A surface crowded with glutamates poses a chemical problem: its carboxylates are comfortable in water, and a binder must compensate for any water it displaces while also fitting the nonpolar side chains between them. The target here, a membrane lipoprotein from Halorhabdus, presents such a surface. Nothing below draws on measured binding; all structures and effects are predicted.

Target sequence: MDAAISRRTLLAVAGSGALAGLSGCLAEGNPAETETTLSLTDTATGETRTPVKNEEVSLGRLEYYYFEFSLDGPTEVSYQVDVVRGDPIHSYLVTPEEYEILAEEESGFEAIEGSIVEETYSGTATVSLDSGDYRLIIVNTNADVLPENA

The starting design is a 75-residue minibinder: RKRYYRYRGDIDYEDEDGVFILKAFYARENDDGTFTLKYIIELPDGRERLVRKELSAEEFERFLERVRRERRERR

Computed backbone of the complex, before any changes:
């Protein structure tokens, strides 16, 4: 398996907490309980590998995980992330160079076009990529559960 | 091209709204050049609050420079 999971900052999941009373003024989020599947299809042979399959990850507010993978040649990369419970997420693919910018937390980074899913409970993206080393990033953006939940 | 920003760490932070600890933030560049900023603060009484703001690019750059300065001073 070429995927790696790393938590840059891990807070204990504050799952049940205290429901403070209330009020919607408190900045308590729900951890995003996610499942991720990443599939790689060699465009020359049609052969598909699934290095990440139904991988469960719990993300506290503003936490991220990544899955690292390498491609030997032109590949159709497809992923699906579902939030089983909790906050919605963003997800996207990044190159190694952009991941370094993300990890330094000093400057803005760019994601690979076509790979971005924003503020969702169920997202999928498919992009064609050439050989290289890539990471799928999943972030709990701590979006207030926005107007649809009012 | 949209740019994304994130940070986690405790930074003493003061602005026109008061003094608090910035615990984390996420930001995204919007198509019109503004930024959606979400951050978590800890109030003096220990409670955490999520703040969401829509900022101009200039306002966001000032926020980001303040964060960068505070990070350097704590290292």
């Amino acid at each position: 398996m070429d995927a790696a999971i790393s938590r840059r900052t891990l807070l204990a999941v504050a799952g049940s907490g205290a429901l403070a009373g209330l009020s919607g003024c408190l900045a308590e989020g729900n951890p995003a309980e996610t499942e991720t599947t990443l599939s790689l299809t060699d465009t020359a042979t049609g052969e598909t590998r699934t290095p990440v399959k139904n991988e469960e990850v719990s993300l506290g507010r503003l936490e991220y995980y990544y899955f690292e993978f390498s491609l030997d040649g032109p590949t159709e990369v497809s992923y699906q992330v579902d939030v089983v419970r909790g906050d919605p997420i963003h997800s996207y693919l990044v190159t190694p160079e952009e991941y370094e910018i993300l990890a330094e937390e000093e400057s803005g980074f760019e994601a690979i076009e076509g790979s971005i899913v924003e503020e969702t409970y169920s997202g999928t993206a498919t992009v064609s990529l050439d050989s290289g080393d890539y990471r799928l990033i999943i972030v709990n953006t701590n979006a207030d559960v926005l107007p649809e939940n009012a | 091209r949209k740019r994304y920003y994130r940070y986690r760490g405790d930074i003493d932070y003061e602005d026109e709204d008061g003094v608090f600890i910035l615990k984390a933030f996420y930001a995204r560049e919007n198509d019109d050049g503004t930024f959606t900023l979400k951050y978590i603060i800890e109030l003096p009484d220990g409670r955490e609050r999520l703040v969401r703001k829509e900022l101009s690019a200039e306002e966001f750059e000032r926020f980001l420079e303040r964060v960068r300065r505070e990070r350097r001073e704590r290292r």

The binder meets the target mainly with its strands, aided by a helix. Residues belong to the binder unless assigned to the target, and each variant is made from, and compared with, the best design so far.

Leu50 to Phe: little change in predicted binding. On the fifth strand, leucine lies against target Asn142, whereas the ring reaches target Arg61, Leu62 and Ala143. The binder shifts, apparently trading one fit for a comparable one.

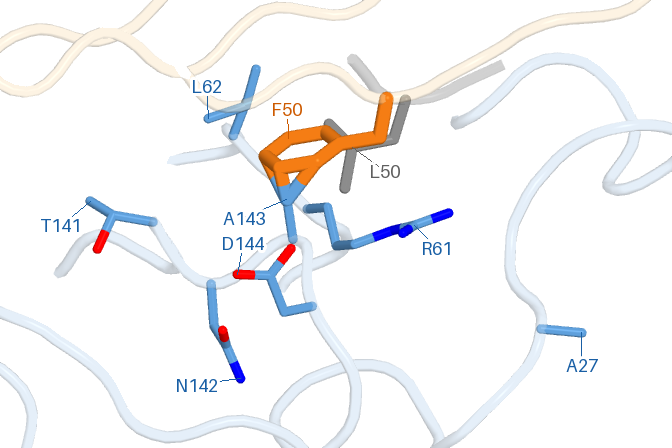
Leu50 to Phe near target Arg61, Leu62 and Ala143, with the old side chain gray, the new one orange and target residues blue. Here and below, any dashes link polar atoms that lie close in one sampled model; the description keeps to bonds found in a majority of the models.

The Arg3 to Leu variant is predicted to bind about as well. This first-strand arginine forms a salt bridge with target Glu110 and a hydrogen bond to the backbone of target Gly108. Leucine only grazes the loop, and Lys2 loses its bridge to target Glu118, so these links seem dispensable here.

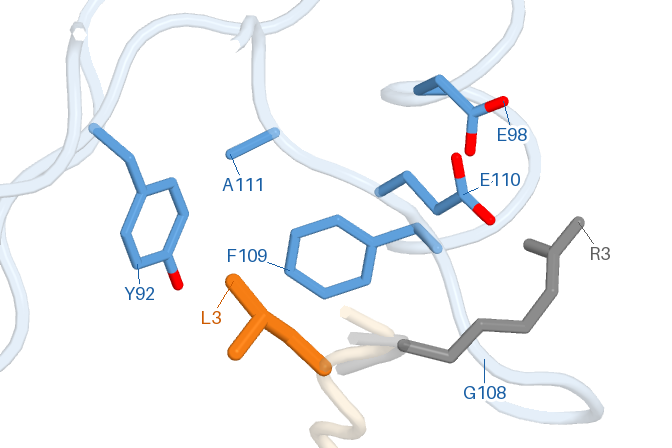
Arg3 to Leu beside target Gly108, Phe109 and Glu110.

Swap Tyr4 to Trp and the predicted binder is weaker. Tyr4 pairs backbones with target Phe109, rests against that residue and target Ile116, and hydrogen-bonds to target Glu118. The variant cannot be placed reliably; plausibly the indole is too bulky or misses the hydroxyl.

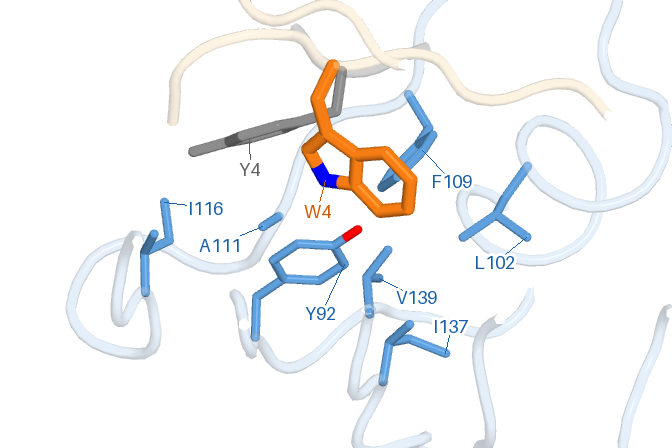
Tyr4 to Trp, overlaid on the earlier design's pose, near target Tyr92, Phe109 and Ile116.

For predicted binding, Arg47 to Leu is inconsequential. Neither side chain keeps steady contact from this fifth-strand position. Elsewhere, Arg8 and Arg52 gain polar links while Lys2 loses its salt bridge. The starting design remains the best so far.

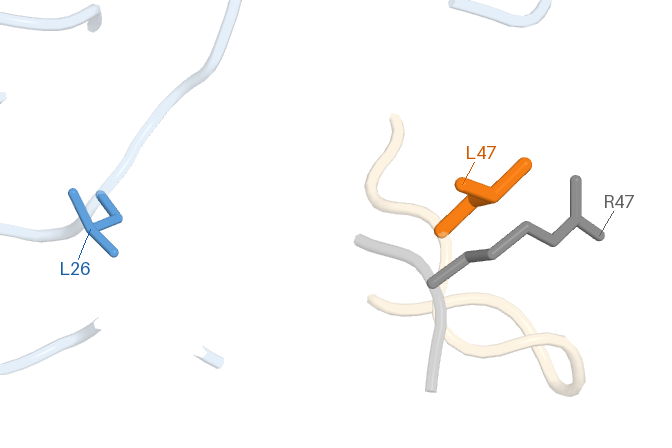
Arg47 to Leu near target Leu26.

Combining Arg1 to His, Arg3 to Lys, Arg28 to Lys and Glu73 to Ala raises predicted affinity. His1 still touches target Glu110 but gives up arginine's salt bridges, while Lys3 and Lys28 preserve bridges to target Glu110 and Glu118, respectively. Position 73, in the helix, has no steady contact, though removing its negative charge might suit an acidic target. Tyr26 also gains a hydrogen bond to target Tyr92. No single mutation can take the credit, and all four are carried forward.

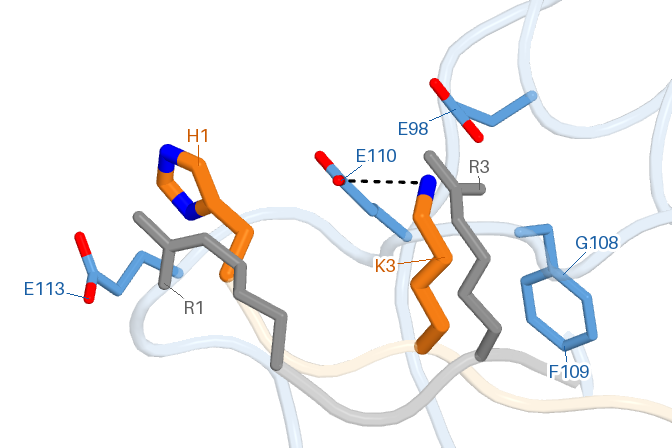
Arg3 to Lys and Arg1 to His near target Gly108, Glu110 and Glu113.

Arg8 to His: a better binder, by prediction. The first-strand arginine contacts target Leu62 and bridges to target Glu63, whereas histidine merely brushes target Leu26 and Glu105. Meanwhile Arg6 settles against target Leu102 and Ile40 against target Leu62, although Tyr26 loses its new hydrogen bond. The benefit may lie in this rearrangement. His8 is kept.

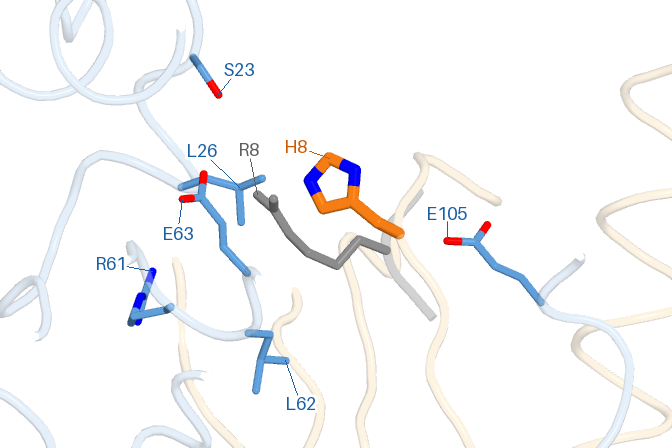
Arg8 to His near target Leu26, Leu62, Glu63 and Glu105.

The variant with Phe25 to Leu, Lys38 to Gly, Leu50 to Tyr and Arg68 to Leu is predicted to bind far worse. Phe25 had scarcely touched the target, and Leu50 lay against target Asn142 and Leu146. Lys38, on the fourth strand, had bridged to target Glu119 and hydrogen-bonded to the backbone of target Thr141 and Asn142; helical Arg68 had bonded to the backbone of target Glu106. Glycine and leucine cannot supply these side-chain bonds, but with no dependable pose, blame cannot be assigned.

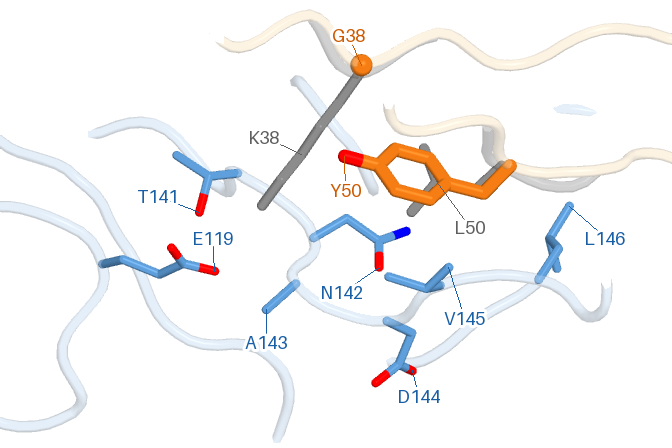
Leu50 to Tyr and Lys38 to Gly, overlaid on the earlier design's pose, near target Glu119, Asn142 and Leu146.

Introduce Lys3 to Leu, Glu48 to Asn, Arg52 to Pro and Arg71 to Thr, and the predicted binder is much weaker. Its placement becomes uncertain. The charges that paired Lys3 with target Glu110, Glu48 with target Arg61, and Arg71 with target Glu106 are gone. Arg52 had no steady contact, but proline lacks an amide hydrogen and may disrupt its strand. Any of these could contribute.

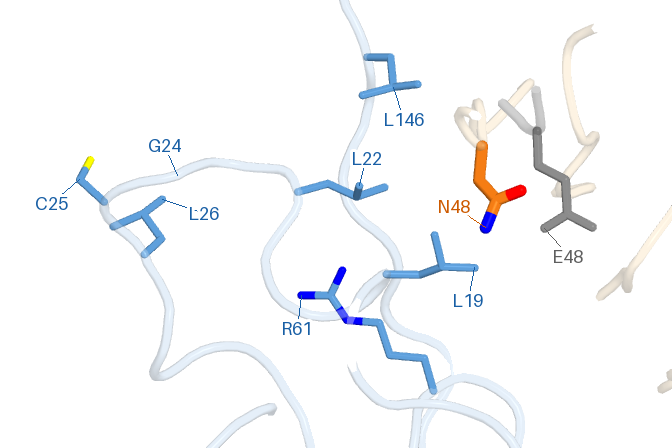
Glu48 to Asn near target Cys25 and Arg61.

For predicted binding, Lys38 to Leu is very harmful. Leucine cannot replace the ammonium group's bonds to target Glu119, Thr141 and Asn142, and no convincing complex emerges. This design seems to depend on that polar anchor.

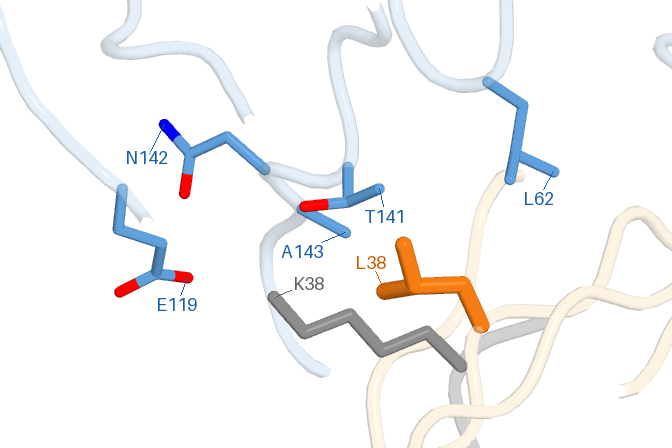
Lys38 to Leu near target Glu119, Thr141 and Asn142.

Pairing Lys38 to Leu with Leu50 to Phe gives far lower predicted affinity. The anchor is again missing and the pose unreliable, so a larger side chain where Leu50 met target Asn142 and Leu146 offers no rescue.

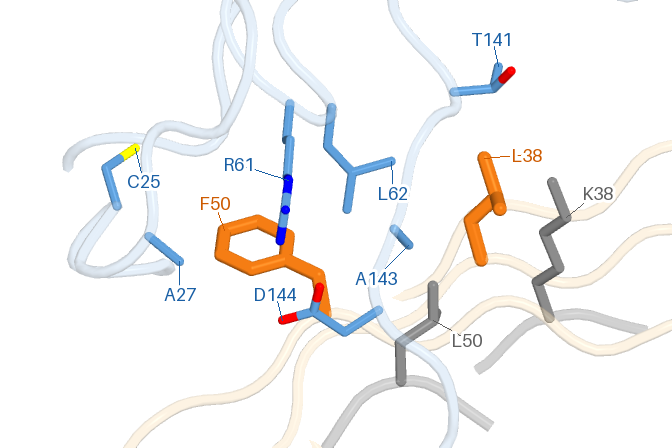
Leu50 to Phe and Lys38 to Leu near target Arg61, Leu62 and Thr141.

Arg68 to Gln: a much worse binder, by prediction. Arginine reaches from the helix to the backbone of target Glu106; with glutamine, the binder finds no settled position. Glutamine can also donate hydrogen bonds, so arginine's length or charge probably matters at this acidic loop.

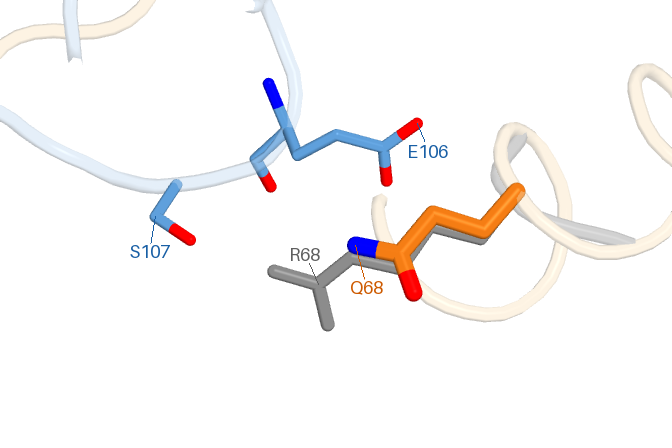
Arg68 to Gln, overlaid on the earlier design's pose, beside target Glu106 and Ser107.

The variant with His8 to Arg and Lys38 to Leu is predicted to bind better. The pose shifts, and Leu38 exchanges lysine's polar bonds for contact with target Leu62 and Thr141. Unlike the loosely engaged histidine, Arg8 touches target Leu19 and hydrogen-bonds to target Leu62 and Glu105. Tyr26 regains its bond to target Tyr92. The two positions appear coupled: histidine is favored alongside Lys38, but arginine alongside Leu38, perhaps because it supports the shifted pose. Both mutations are carried forward.

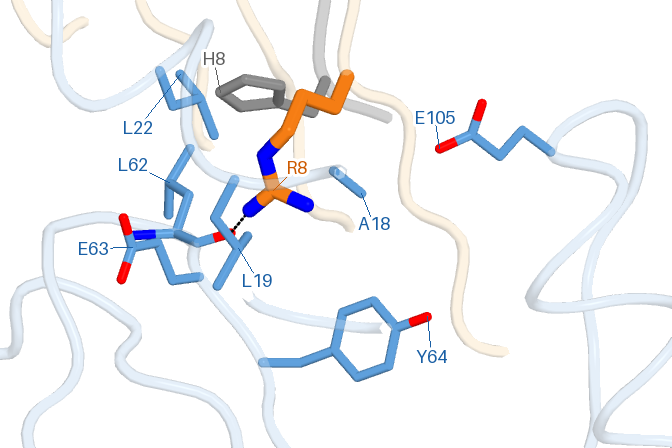
His8 to Arg near target Leu19, Leu62 and Glu105.

Swap Leu38 to Thr and the predicted binder is stronger. Threonine retains contact with target Leu62 but releases target Thr141, whose backbone now accepts a hydrogen bond from Arg52. Leu50 also gains contact with target Arg61. The smaller residue, well suited to a strand, may let its neighbors approach more closely. This becomes the best design so far.

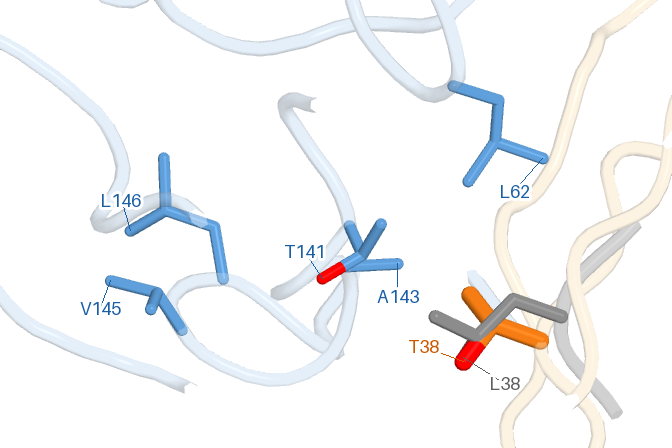
Leu38 to Thr near target Leu62 and Thr141.

For predicted binding, Leu50 to Phe is very harmful in this design. Leucine touches target Arg61 and Ala143, but the ring keeps only Arg61, and Arg8 loses its bond to that residue's backbone. The starting design tolerated this mutation; the present pose may be less able to accommodate it.

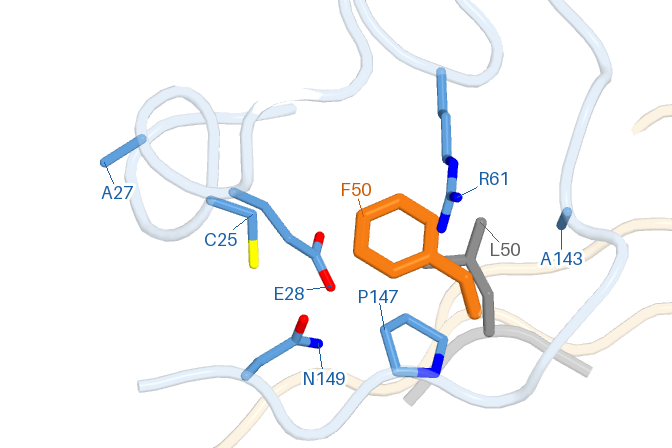
Leu50 to Phe near target Ala27, Arg61 and Ala143.

Combining Phe35 to Tyr with Leu50 to Phe gives far lower predicted affinity. Position 35, on the fourth strand, stays without steady contact. The losses at target Ala143 and the Arg61 backbone recur, suggesting that Phe50 is again responsible.

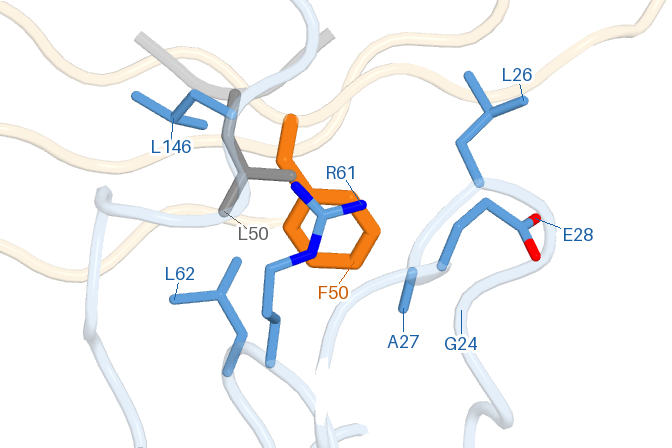
Leu50 to Phe near target Ala27, Arg61 and Leu62.

Lys3 to Arg, Ala24 to Ile, Lys28 to Met and Val51 to Leu: a much worse binder, by prediction. Arg3 touches target Glu110 without lysine's salt bridge, and Met28 meets target His90 instead of pairing with target Glu118. Ile24, though larger than alanine, only skims target Leu62, while the previously unengaged position 51 brushes target Ala143. Tyr4 also loses its bond to target Glu118. The lost polar links are plausible causes, but none is isolated.

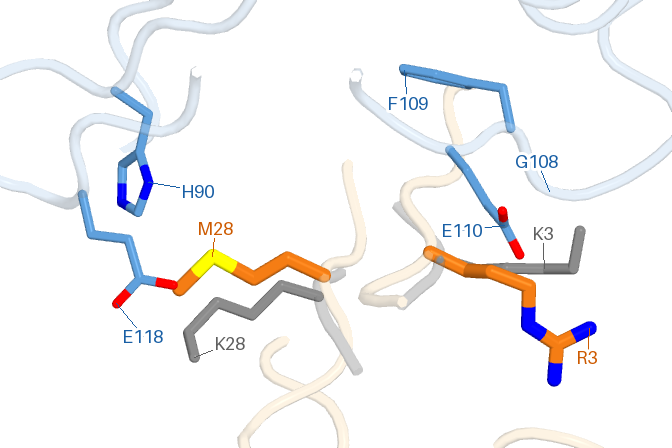
Lys3 to Arg and Lys28 to Met near target His90, Glu110 and Glu118.

The Tyr26 to Phe variant is predicted to bind far worse. The third-strand ring still lies against target His90, Val139 and Thr141, but without a hydroxyl it cannot hydrogen-bond to target His90 and Tyr92. Arg8 and Arg52 lose bonds to the target backbone too, suggesting that this hydroxyl helps align the wider interface.

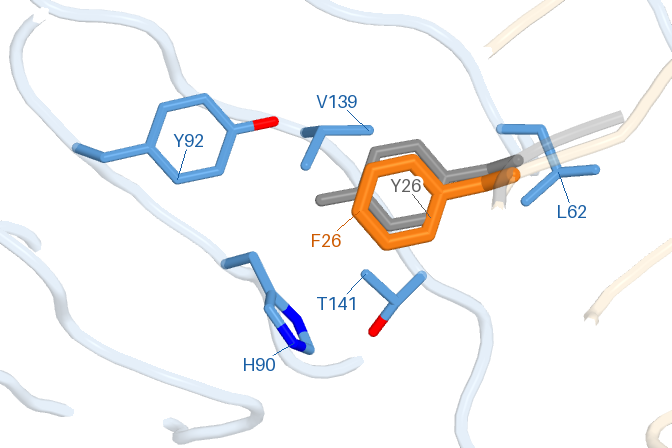
Tyr26 to Phe near target His90, Tyr92, Val139 and Thr141.

Swap Lys2 to Arg and Phe25 to His, and the predicted binder is weaker. Arg2 gains a salt bridge to target Glu118 where lysine made only glancing contacts, and position 25 still hardly meets target Leu62. However, Arg6, Arg8 and Arg52 lose hydrogen bonds to the target backbone. The mutated residues' own contacts do not explain the decline.

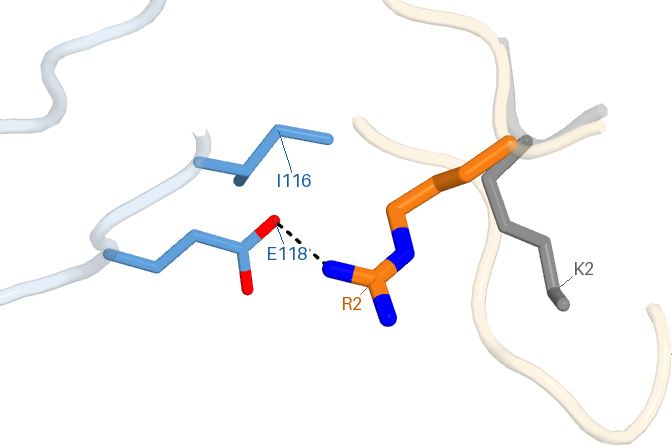
Lys2 to Arg near target Ile116 and Glu118.

The best design overall is the Thr38 variant, which also carries His1, Lys3, Lys28 and Ala73, with position 8 back to arginine. It is predicted to bind far better than the starting design, through a confidently modelled interface.

Final sequence: HKKYYRYRGDIDYEDEDGVFILKAFYAKENDDGTFTLTYIIELPDGRERLVRKELSAEEFERFLERVRRERRARR

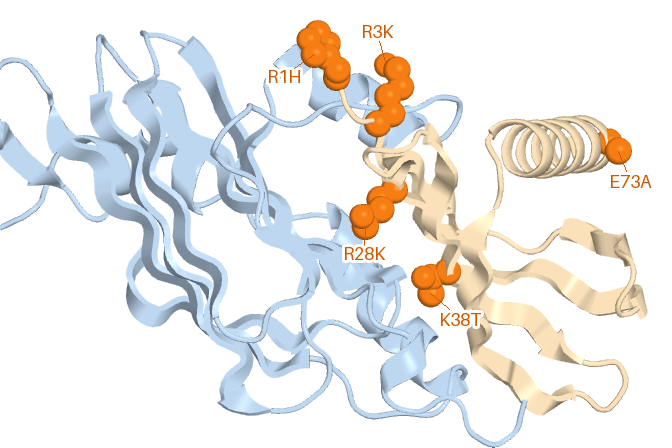
The final complex, with the target pale blue, the binder pale orange and side chains that differ from the start as orange spheres.

Against this target, the predictions favor tyrosines that combine packing with hydrogen bonding: Tyr4 at target Phe109 and Glu118, and Tyr26 at target His90 and Tyr92. Around them, they favor positive side chains facing the glutamates, with Lys3 at target Glu110, Lys28 at target Glu118, and Arg6, Arg68 and Arg71 at target Glu105 and Glu106. Near target Arg61 and Leu62, the favored arrangement has Arg8 bonding to the backbone, compact Ala24 and Thr38, and aliphatic Ile40 and Leu50, with Arg52 reaching target Glu119 and Thr141. They disfavor tryptophan at 4, phenylalanine at 26, glutamine at 68 and, in the final pose, phenylalanine at 50. Positions 8 and 38 are best chosen together, since leucine at 38 is disfavored with His8 yet favored with Arg8.